How does an antibody grip a helical surface where greasy, flexible methionines lie beside charged side chains? It must cover the nonpolar patches without stranding polar groups away from water. This site, on a bacterial protein annotated as viral A-type inclusion protein, poses that problem for an antibody Fv. Every structure and every effect on binding described here comes from computation rather than experiment.

Target sequence: MRKLFFVCVLSLSVLACKEKETKAETQEGPTQMEQVMETHDELMPQMSTIAQYINKLEMTMDSTKVDTARLNAISDLKQANASMMQWMKDFGNAFESDEILNGAALSEEKKKLLNTFEANVNALKEEMNTAVENAEKTLDN

Starting design: VH: QVQLQESGPGLVKPSQTLSLTCSFSGFSLSNYGNLLGWIRQPSGKGLEWLAHISRYGSTDYNPSLKSRLTISKDTSKNQVSLKITSVTAADTAVYFCARENYFQGDINSWGQGTLVTVSS VL: DIQMTQSTSSLSASVGDRVTITCRASQSVIGFLNWYQQKPGKAVKLLIYWADTLHSGVPSRFSGSGSGTDYTLTISSLQQEDFATYFCQQSVSLPLTFGQGTKLEIK

Predicted starting complex, target first:
Amino acid sequence: MRKLFFVCVLSLSVLACKEKETKAETQEGPTQMEQVMETHDELMPQMSTIAQYINKLEMTMDSTKVDTARLNAISDLKQANASMMQWMKDFGNAFESDEILNGAALSEEKKKLLNTFEANVNALKEEMNTAVENAEKTLDN
Amino acid sequence: QVQLQESGPGLVKPSQTLSLTCSFSGFSLSNYGNLLGWIRQPSGKGLEWLAHISRYGSTDYNPSLKSRLTISKDTSKNQVSLKITSVTAADTAVYFCARENYFQGDINSWGQGTLVTVSS
Amino acid sequence: DIQMTQSTSSLSASVGDRVTITCRASQSVIGFLNWYQQKPGKAVKLLIYWADTLHSGVPSRFSGSGSGTDYTLTISSLQQEDFATYFCQQSVSLPLTFGQGTKLEIK
């Protein structure tokens, strides 16, 4: 058990205590894994939205004419879905259930790997938000 | 190993409240990604999802029964409970407790089920 | 609500047969499609999640495929223990909904 000992040595009137810093990796706030999973959880409701928008765009398509904006919106939604599914499959293969769900400690190698998944899920968030926004614009015309 | 066990009254009279309890082990509801829920199956019929509850106490209900359902948890006892008010013969079913995984979007562990019959 | 339809309610087959069970959603479920096995007196078992990913401990003769609204469960060489009822289920939106089931019986 590590304790932070604050030794305040005042030769004069200064009352500030300054930690002689023995740096422990003290967890303050959510872990990196918890942050990645929080982003994942934010994106999960958007998967339902993506499904709804693909359905609406396909069902309301005028089959007598090529609607490039509508076709592009559908393509972007399907690509975002594929990216999210691929991210989840890769993530689940890279980490153990205990590490994802139960806070089990990560090796140094897996901490580095998690940096990549964090960057990728943040990029995925942008891809999904863009696809959804474009679909909404296309549906609203 | 994950285990879920339903406990219920077996027989309930119409208009009464049906109370079910699920005792579970081998996991904690406090761990990320676990939800506990209830599914029912009338004799010879399909499965109907009823409700689930998260570690934070957040709940979702099937809209078709929402006004009659209450799901609750007792984390200290590893239990989740379901109440269905104003029961009728249509509520006669086998009731399952189940664990959902939010990340995978599946129902990965099921109890054996408990039969509840609503009859006068 | 997303309606899940299994057009075949009962299917007869022999040990060793290749069996395919189909499931159709009323709207796209984008691969959030699961398959379950139910036997009388036993807990329901998850077989496949994410349309095609085999759950831990499930024999490799089970496989899933499909996209959008149309999904299939395939048993490549039917075994005696595979006679059961099979359900599909979507998890893209609430309420979670199931197909009505396909009962696989011994011919």
């Amino acid at each position: 058990m590590r304790k932070l000992f604050f030794v305040c040595v005042l030769s004069l009137s200064v009352l500030a205590c300054k930690e002689k810093e023995t740096k422990a990796e003290t967890q303050e706030g959510p872990t990196q894994m918890e942050q990645v999973m929080e982003t994942h959880d934010e994106l999960m409701p958007q998967m339902s939205t993506i499904a709804q928008y693909i359905n609406k765009l396909e069902m309301t398509m005028d089959s007598t004419k090529v609607d490039t904006a509508r076709l592009n919106a559908i393509s972007d939604l399907k690509q975002a879905n594929a990216s999210m599914m691929q991210w989840m499959k890769d993530f689940g293969n890279a980490f153990e259930s205990d590490e994802i769900l139960n806070g089990a400690a990560l090796s140094e190698e897996k901490k580095k790997l998690l940096n990549t998944f964090e960057a990728n899920v943040n990029a995925l968030k942008e891809e999904m938000n863009t696809a959804v926004e474009n679909a909404e614009k296309t549906l609203d015309n | 190993q994950v285990q879920l066990q339903e406990s219920g009254p077996g027989l309930v009279k119409p208009s009464q409240t049906l109370s079910l309890t699920c005792s579970f082990s081998g996991f904690s509801l406090s761990n990320y990604g676990n939800l506990l829920g209830w599914i029912r199956q009338p004799s010879g019929k399909g499965l109907e999802w009823l409700a689930h509850i998260s570690r934070y106490g957040s709940t979702d209900y099937n809209p078709s029964l929402k006004s009659r359902l209450t799901i609750s948890k007792d984390t200290s006892k590893n239990q989740v409970s379901l109440k269905i008010t104003s029961v009728t013969a249509a509520d006669t079913a086998v009731y399952f407790c189940a664990r959902e995984n939010y990340f995978q979007g599946d129902i990965n562990s099921w109890g054996q089920g408990t039969l509840v019959t609503v009859s006068s | 609500d997303i309606q899940m339809t299994q057009s075949t309610s009962s299917l007869s087959a022999s040990v060793g047969d290749r069996v395919t069970i189909t499931c159709r959603a009323s709207q796209s479920v984008i691969g959030f499609l699961n398959w379950y096995q139910q036997k009388p007196g036993k807990a329901v078992k998850l077989l496949i999640y994410w349309a095609d990913t085999l759950h831990s401990g499930v024999p490799s003769r089970f496989s899933g495929s499909g996209s959008g609204t149309d999904y299939t469960l395939t048993i490549s060489s039917l075994q005696q223990e595979d006679f059961a009822t099979y359900f599909c289920q979507q998890s893209v939106s609430l309420p979670l909904t199931f197909g009505q089931g396909t009962k696989l019986e011994i011919k």

Numbering is sequential along each chain, not by an antibody scheme. Binder residues are marked VH or VL, and unmarked ones belong to the target. Each trial is compared with the working design, the best so far.

Would VL phenylalanine 32 to glutamate be a gain or a loss for binding?

A predicted loss. The phenylalanine rests against Met44, Met47, Met85 and Met88, whereas the variant cannot be placed reliably on the target. A carboxylate probably suits this methionine cluster poorly, since it would shed water without finding a countercharge.

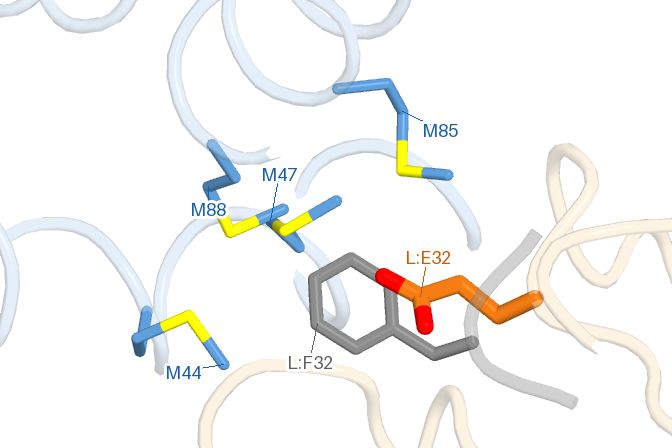
VL phenylalanine 32 to glutamate beside Met44, Met47, Met85 and Met88, with the old side chain gray, the new one orange and target residues blue. Throughout, dashed lines are the polar contacts of just the one model drawn; only those that persist from model to model count as bonds in the text.

Is VH phenylalanine 103 to leucine favourable or unfavourable?

Neither; it looks neutral in the prediction. The ring's contacts with Met37, His40, Met88 and Phe91 give way to leucine packing against target Leu101, and VH Asn31 leaves Asn102. The new contact may offset the losses, but the working design keeps phenylalanine.

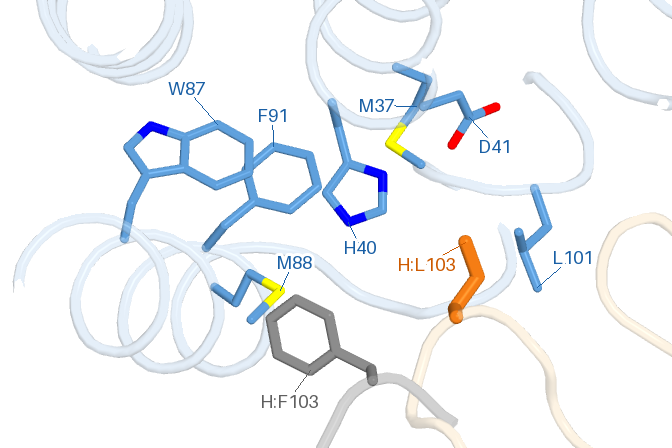
VH phenylalanine 103 to leucine, with target Met37, His40, Met88, Phe91 and Leu101.

Is binding impaired by combining VH asparagine 31 to tyrosine, VH tyrosine 32 to alanine, VL glycine 31 to valine and VL valine 92 to leucine?

Yes, it is predicted to be impaired, and no trustworthy pose emerges. Alanine removes a ring that lies against Met37, Asp41 and target Leu101 and hydrogen-bonds to the first two. That could be costly, but the positions touching Asn102, Met85 and Ser48 change too, so blame cannot be assigned.

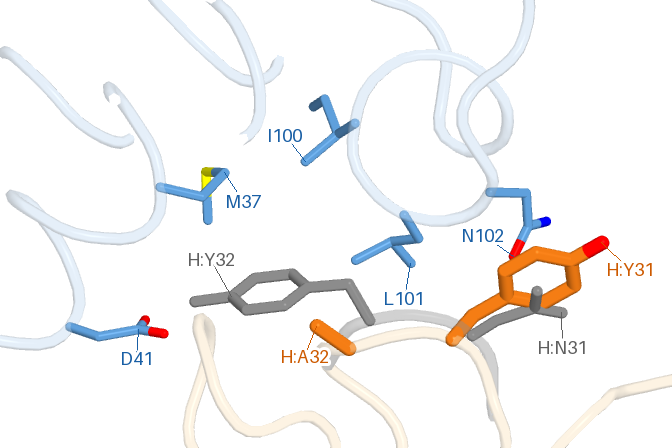
VH tyrosine 32 to alanine and VH asparagine 31 to tyrosine, overlaid on the earlier pose near Met37, Asp41 and Asn102.

Suppose VL isoleucine 30 to histidine were introduced. What would happen to binding?

It is expected to weaken greatly. Isoleucine nestles against Met47, Ala51 and Asn81, while the variant finds no dependable placement. A flat, polar imidazole seems a poor substitute for branched hydrocarbon here.

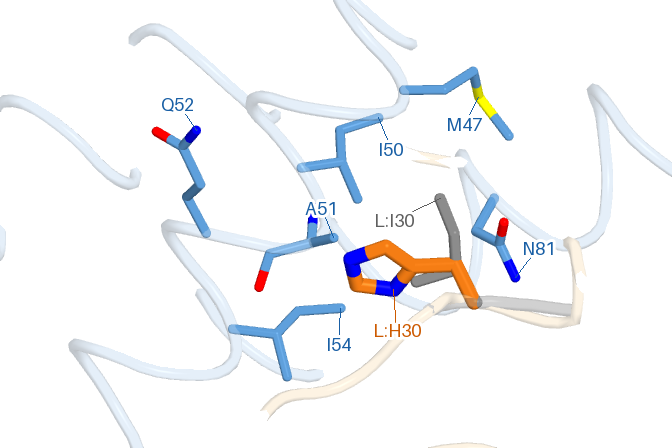
VL isoleucine 30 to histidine, overlaid on the earlier pose near Met47, Ala51 and Asn81.

What consequence does VH tyrosine 102 to phenylalanine have?

Predicted binding becomes stronger. The ring stays against Asp41 and Met44, giving up contact with His40 and a hydrogen bond to the Asp41 backbone. Perhaps that bond does not repay the cost of stripping water from the hydroxyl. The mutation joins the working design.

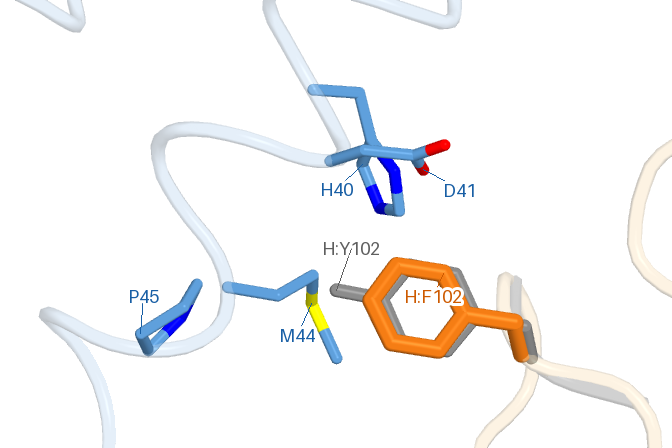
VH tyrosine 102 to phenylalanine, with His40, Asp41 and Met44.

If VH tyrosine 32 were changed to arginine, would binding suffer?

Yes, modelled binding suffers. Arginine replaces a hydrogen bond to Asp41 with a salt bridge and touches Met37 and target Leu101, but the pose moves and VH Phe103 loses Trp87. The disturbance may outweigh the new charge pair.

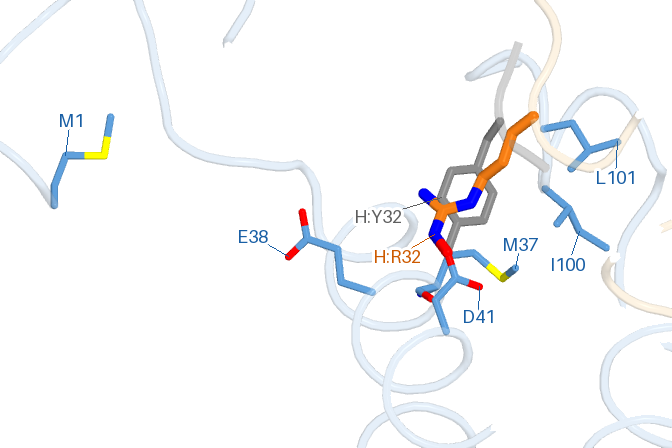
VH tyrosine 32 to arginine, with target Met37, Asp41 and Leu101.

Would VH phenylalanine 103 to leucine be a gain or a loss now that VH Phe102 is its neighbour?

A computed loss. The binder shifts, and of the ring's partners, Met37, His40, Trp87, Met88 and Phe91, leucine retains only Met37. This time it gains no contact with target Leu101, which may explain the difference from the earlier trial.

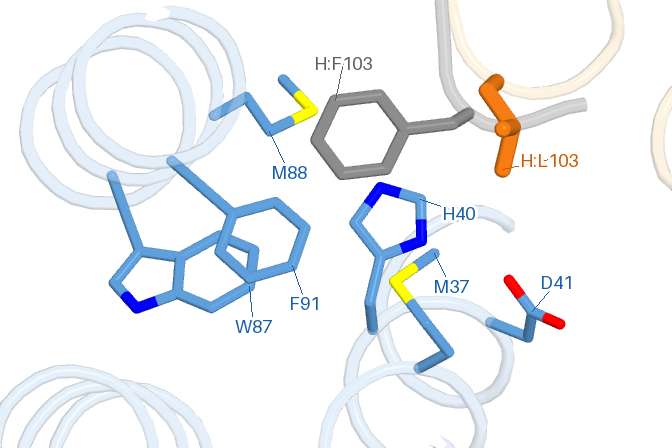
VH phenylalanine 103 to leucine, with Met37, His40, Trp87, Met88 and Phe91.

Are VH arginine 55 to isoleucine, VH tyrosine 56 to valine, VL glycine 31 to methionine and VL serine 93 to asparagine together favourable or unfavourable?

Strongly unfavourable in the prediction, with no reliable pose. The original VH residues make no lasting target contact, and the VL pair only graze Met85 and Ser48, so the contacts do not explain the drop.

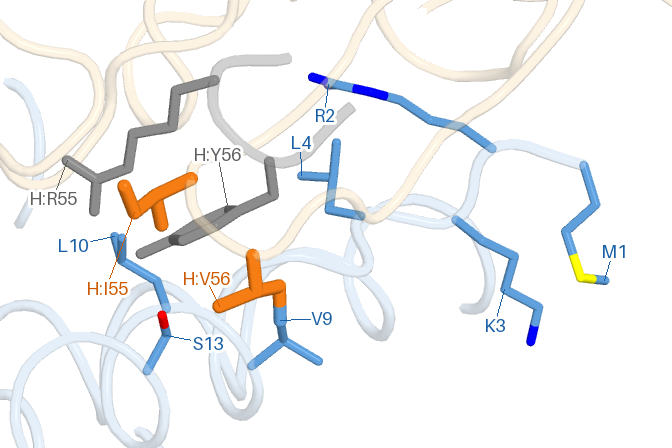
VH tyrosine 56 to valine and VH arginine 55 to isoleucine, with Met1, Arg2, Lys3 and Leu4.

Is binding impaired by VH glycine 105 to alanine?

Not at all; predicted binding is greatly enhanced. Glycine has no stable target contact, and alanine merely brushes Met44 as the pose adjusts. That seems too little to explain the gain; alanine may instead steady the third VH binding loop by restricting its backbone. The working design adopts it.

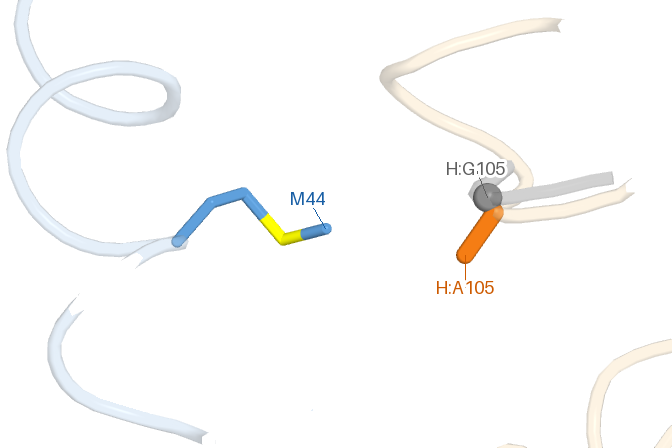
VH glycine 105 to alanine beside Met44.

Suppose VH tyrosine 32 to arginine were introduced into this updated design. What would happen?

Binding is expected to weaken. The salt bridge to Asp41 forms and Met37 stays in contact, but packing against Asp41 and target Leu101 disappears, and VH Phe103 again loses Trp87. Charge pairing apparently does not cover those losses.

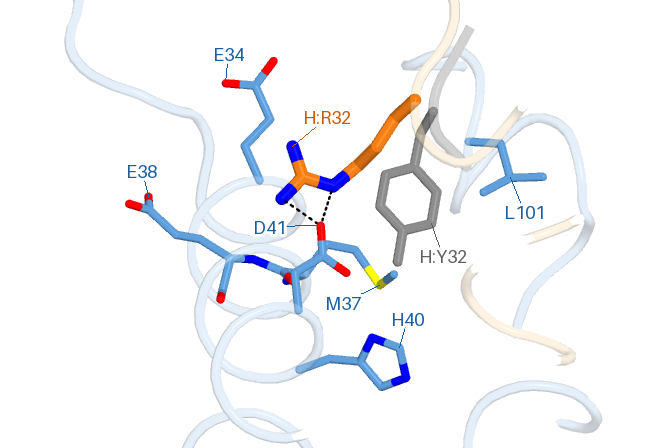
VH tyrosine 32 to arginine, with target Met37, His40, Asp41 and Leu101.

What consequence does VL isoleucine 30 to glutamine have?

Computed binding becomes much weaker. Glutamine keeps Ala51 and Asn81, even hydrogen-bonding to the latter, but loses Met47, while VH Phe103 parts from Trp87. As with histidine, the result suggests that this position needs nonpolar packing more than polar partners.

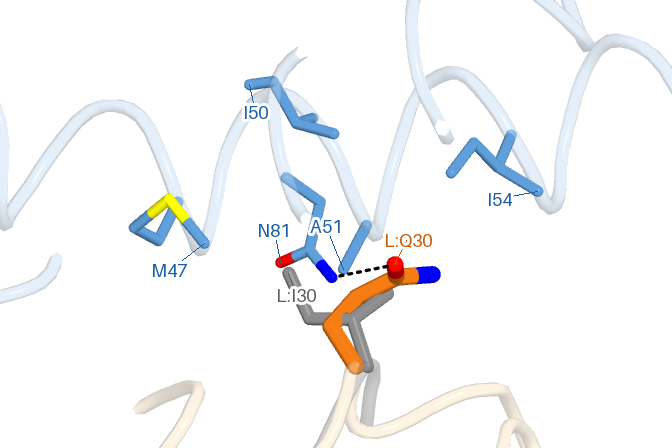
VL isoleucine 30 to glutamine, with Met47, Ala51 and Asn81.

If VH tyrosine 32 to asparagine, VH phenylalanine 102 to tyrosine, VH phenylalanine 103 to leucine and VL valine 92 to leucine were combined, would binding suffer?

Yes, predicted binding suffers badly. In an altered pose, VH Asn32 abandons Met37 and Asp41 for Asn102, VH Tyr102 loses Met44, and VH Leu103 leaves His40, Trp87, Met88 and Phe91. New contacts, including VL Leu92 against Met47 and Ser48, seem not to compensate, though no mutation can be singled out.

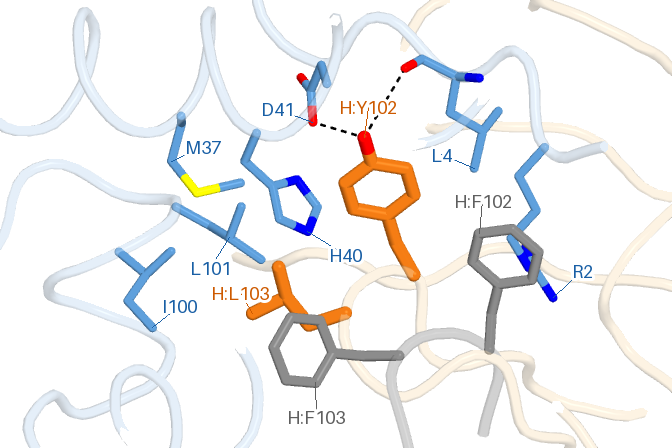
VH phenylalanine 103 to leucine and VH phenylalanine 102 to tyrosine, with Met37, His40, Asp41 and Ile100.

Would VL glycine 31 to valine be a gain or a loss?

A large predicted loss. Valine packs against Met85, which glycine only skims, and VL Val92 gains packing with Ser48, so the contacts offer no explanation. The loop may need a backbone shape that glycine adopts more easily.

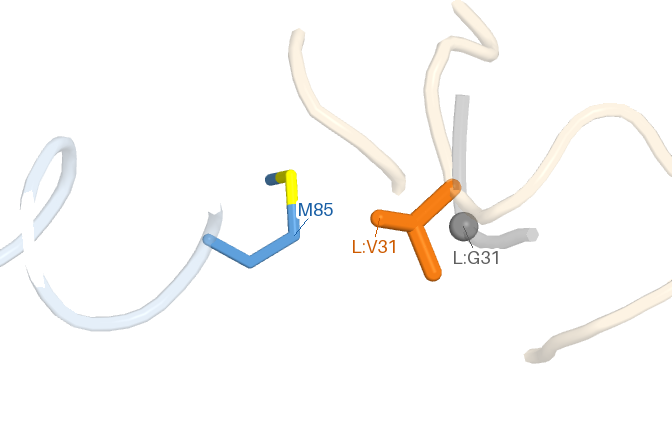
VL glycine 31 to valine beside Met85.

Is VL valine 92 to threonine favourable or unfavourable?

Unfavourable, as modelled. Both make the same backbone hydrogen bond to Ser48, leaving the cause unclear. Swapping a methyl for a hydroxyl may add a desolvation cost with nothing in return.

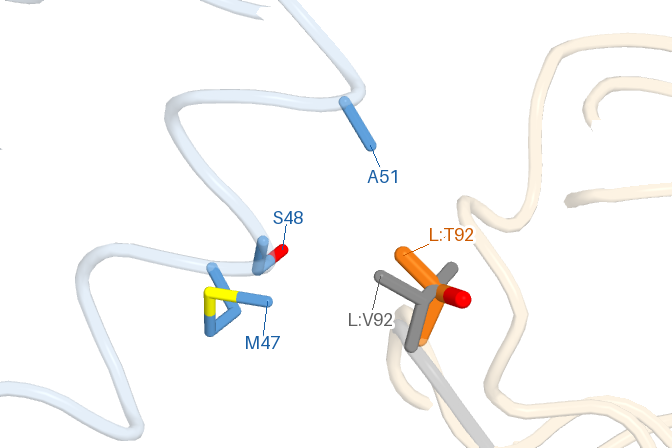
VL valine 92 to threonine near Met47, Ser48 and Ala51, with the old binder overlaid on the new pose.

Is binding impaired by combining VH tyrosine 32 to arginine, VH asparagine 101 to leucine, VH glutamine 104 to tyrosine and VL isoleucine 30 to leucine?

No, it is predicted to be enhanced. Two previously unengaged positions reach the target: VH Leu101 meets target Leu101, and VH Tyr104 meets Ser97. VL Leu30 keeps the isoleucine's partners and adds Ile50. VH Arg32 forms a salt bridge with Asp41 and a backbone hydrogen bond with target Leu101. Elsewhere, VH Phe103 trades Trp87 for Gly92, and VL Val92 loses its bond to Ser48. Broader packing may explain the gain, and all four mutations are carried forward.

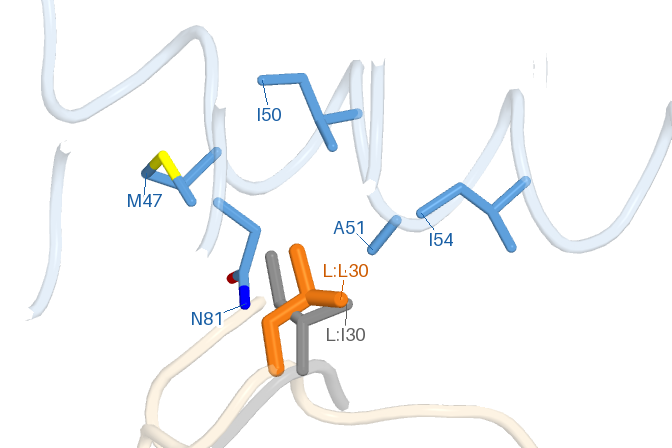
VL isoleucine 30 to leucine, with Met47, Ile50, Ala51 and Asn81.

Suppose VH arginine 32 to tyrosine were now introduced. What would happen?

Little change is predicted. Tyrosine keeps Met37 and target Leu101 and exchanges the Asp41 salt bridge for a hydrogen bond, while VH Phe103 loses Gly92. The preceding gain therefore probably comes from among the other three mutations. The working design retains arginine.

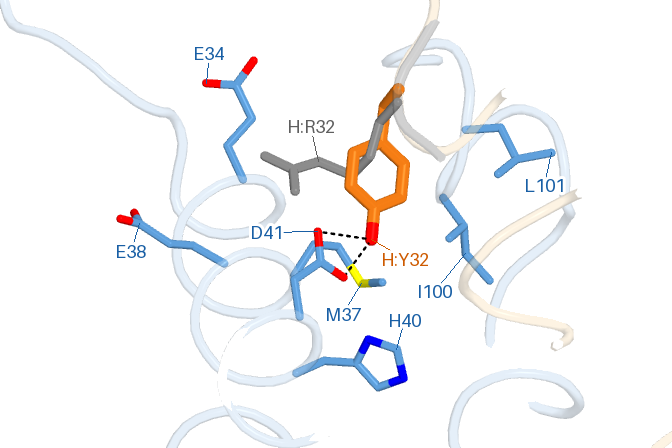
VH arginine 32 to tyrosine, with target Met37, Asp41 and Leu101.

Which design comes out best overall?

The one carrying VH Arg32, VH Leu101, VH Phe102, VH Tyr104, VH Ala105 and VL Leu30. It is predicted to bind far better than the start, through a confidently modelled interface.

Final design: VH: QVQLQESGPGLVKPSQTLSLTCSFSGFSLSNRGNLLGWIRQPSGKGLEWLAHISRYGSTDYNPSLKSRLTISKDTSKNQVSLKITSVTAADTAVYFCARELFFYADINSWGQGTLVTVSS VL: DIQMTQSTSSLSASVGDRVTITCRASQSVLGFLNWYQQKPGKAVKLLIYWADTLHSGVPSRFSGSGSGTDYTLTISSLQQEDFATYFCQQSVSLPLTFGQGTKLEIK

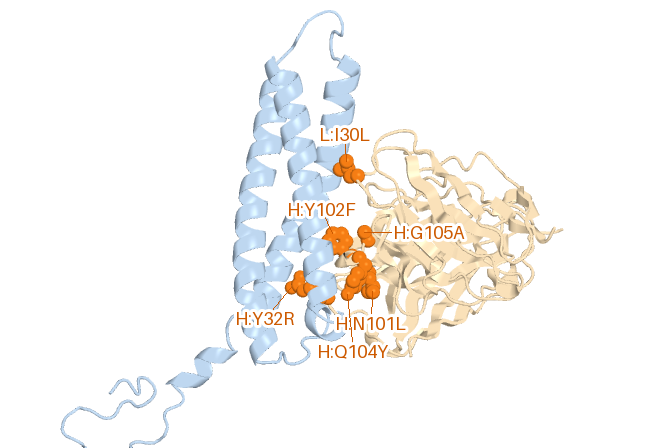
The final complex, with the target pale blue, the binder pale orange and side chains that differ from the start as orange spheres.

What does this target want from a binder?

The predictions favour nonpolar cover for its methionines: aromatic VL Phe32 on the central cluster, leucine or isoleucine at VL position 30 against Met47, VH Phe102 against Met44, and VH Phe103 reaching from Met37 to Phe91. VL Trp50 against Met85 and Met88 and the salt bridge from VL Asp52 to Lys89 also belong to the interface, though neither is tested.

They also favour alanine at VH position 105 and glycine at VL position 31, while VH Leu101, VH Tyr104 and VL Leu30 are supported only as a group. At VH position 32, tyrosine is the more dependable partner for Asp41; arginine matches it only in the final setting. The predictions discourage polar or charged replacements at VL positions 30, 32 and 92, valine at VL position 31, and a smaller side chain at VH position 103 once VH Phe102 is present. An added hydrogen bond or salt bridge seems a poor trade here when it costs nonpolar packing.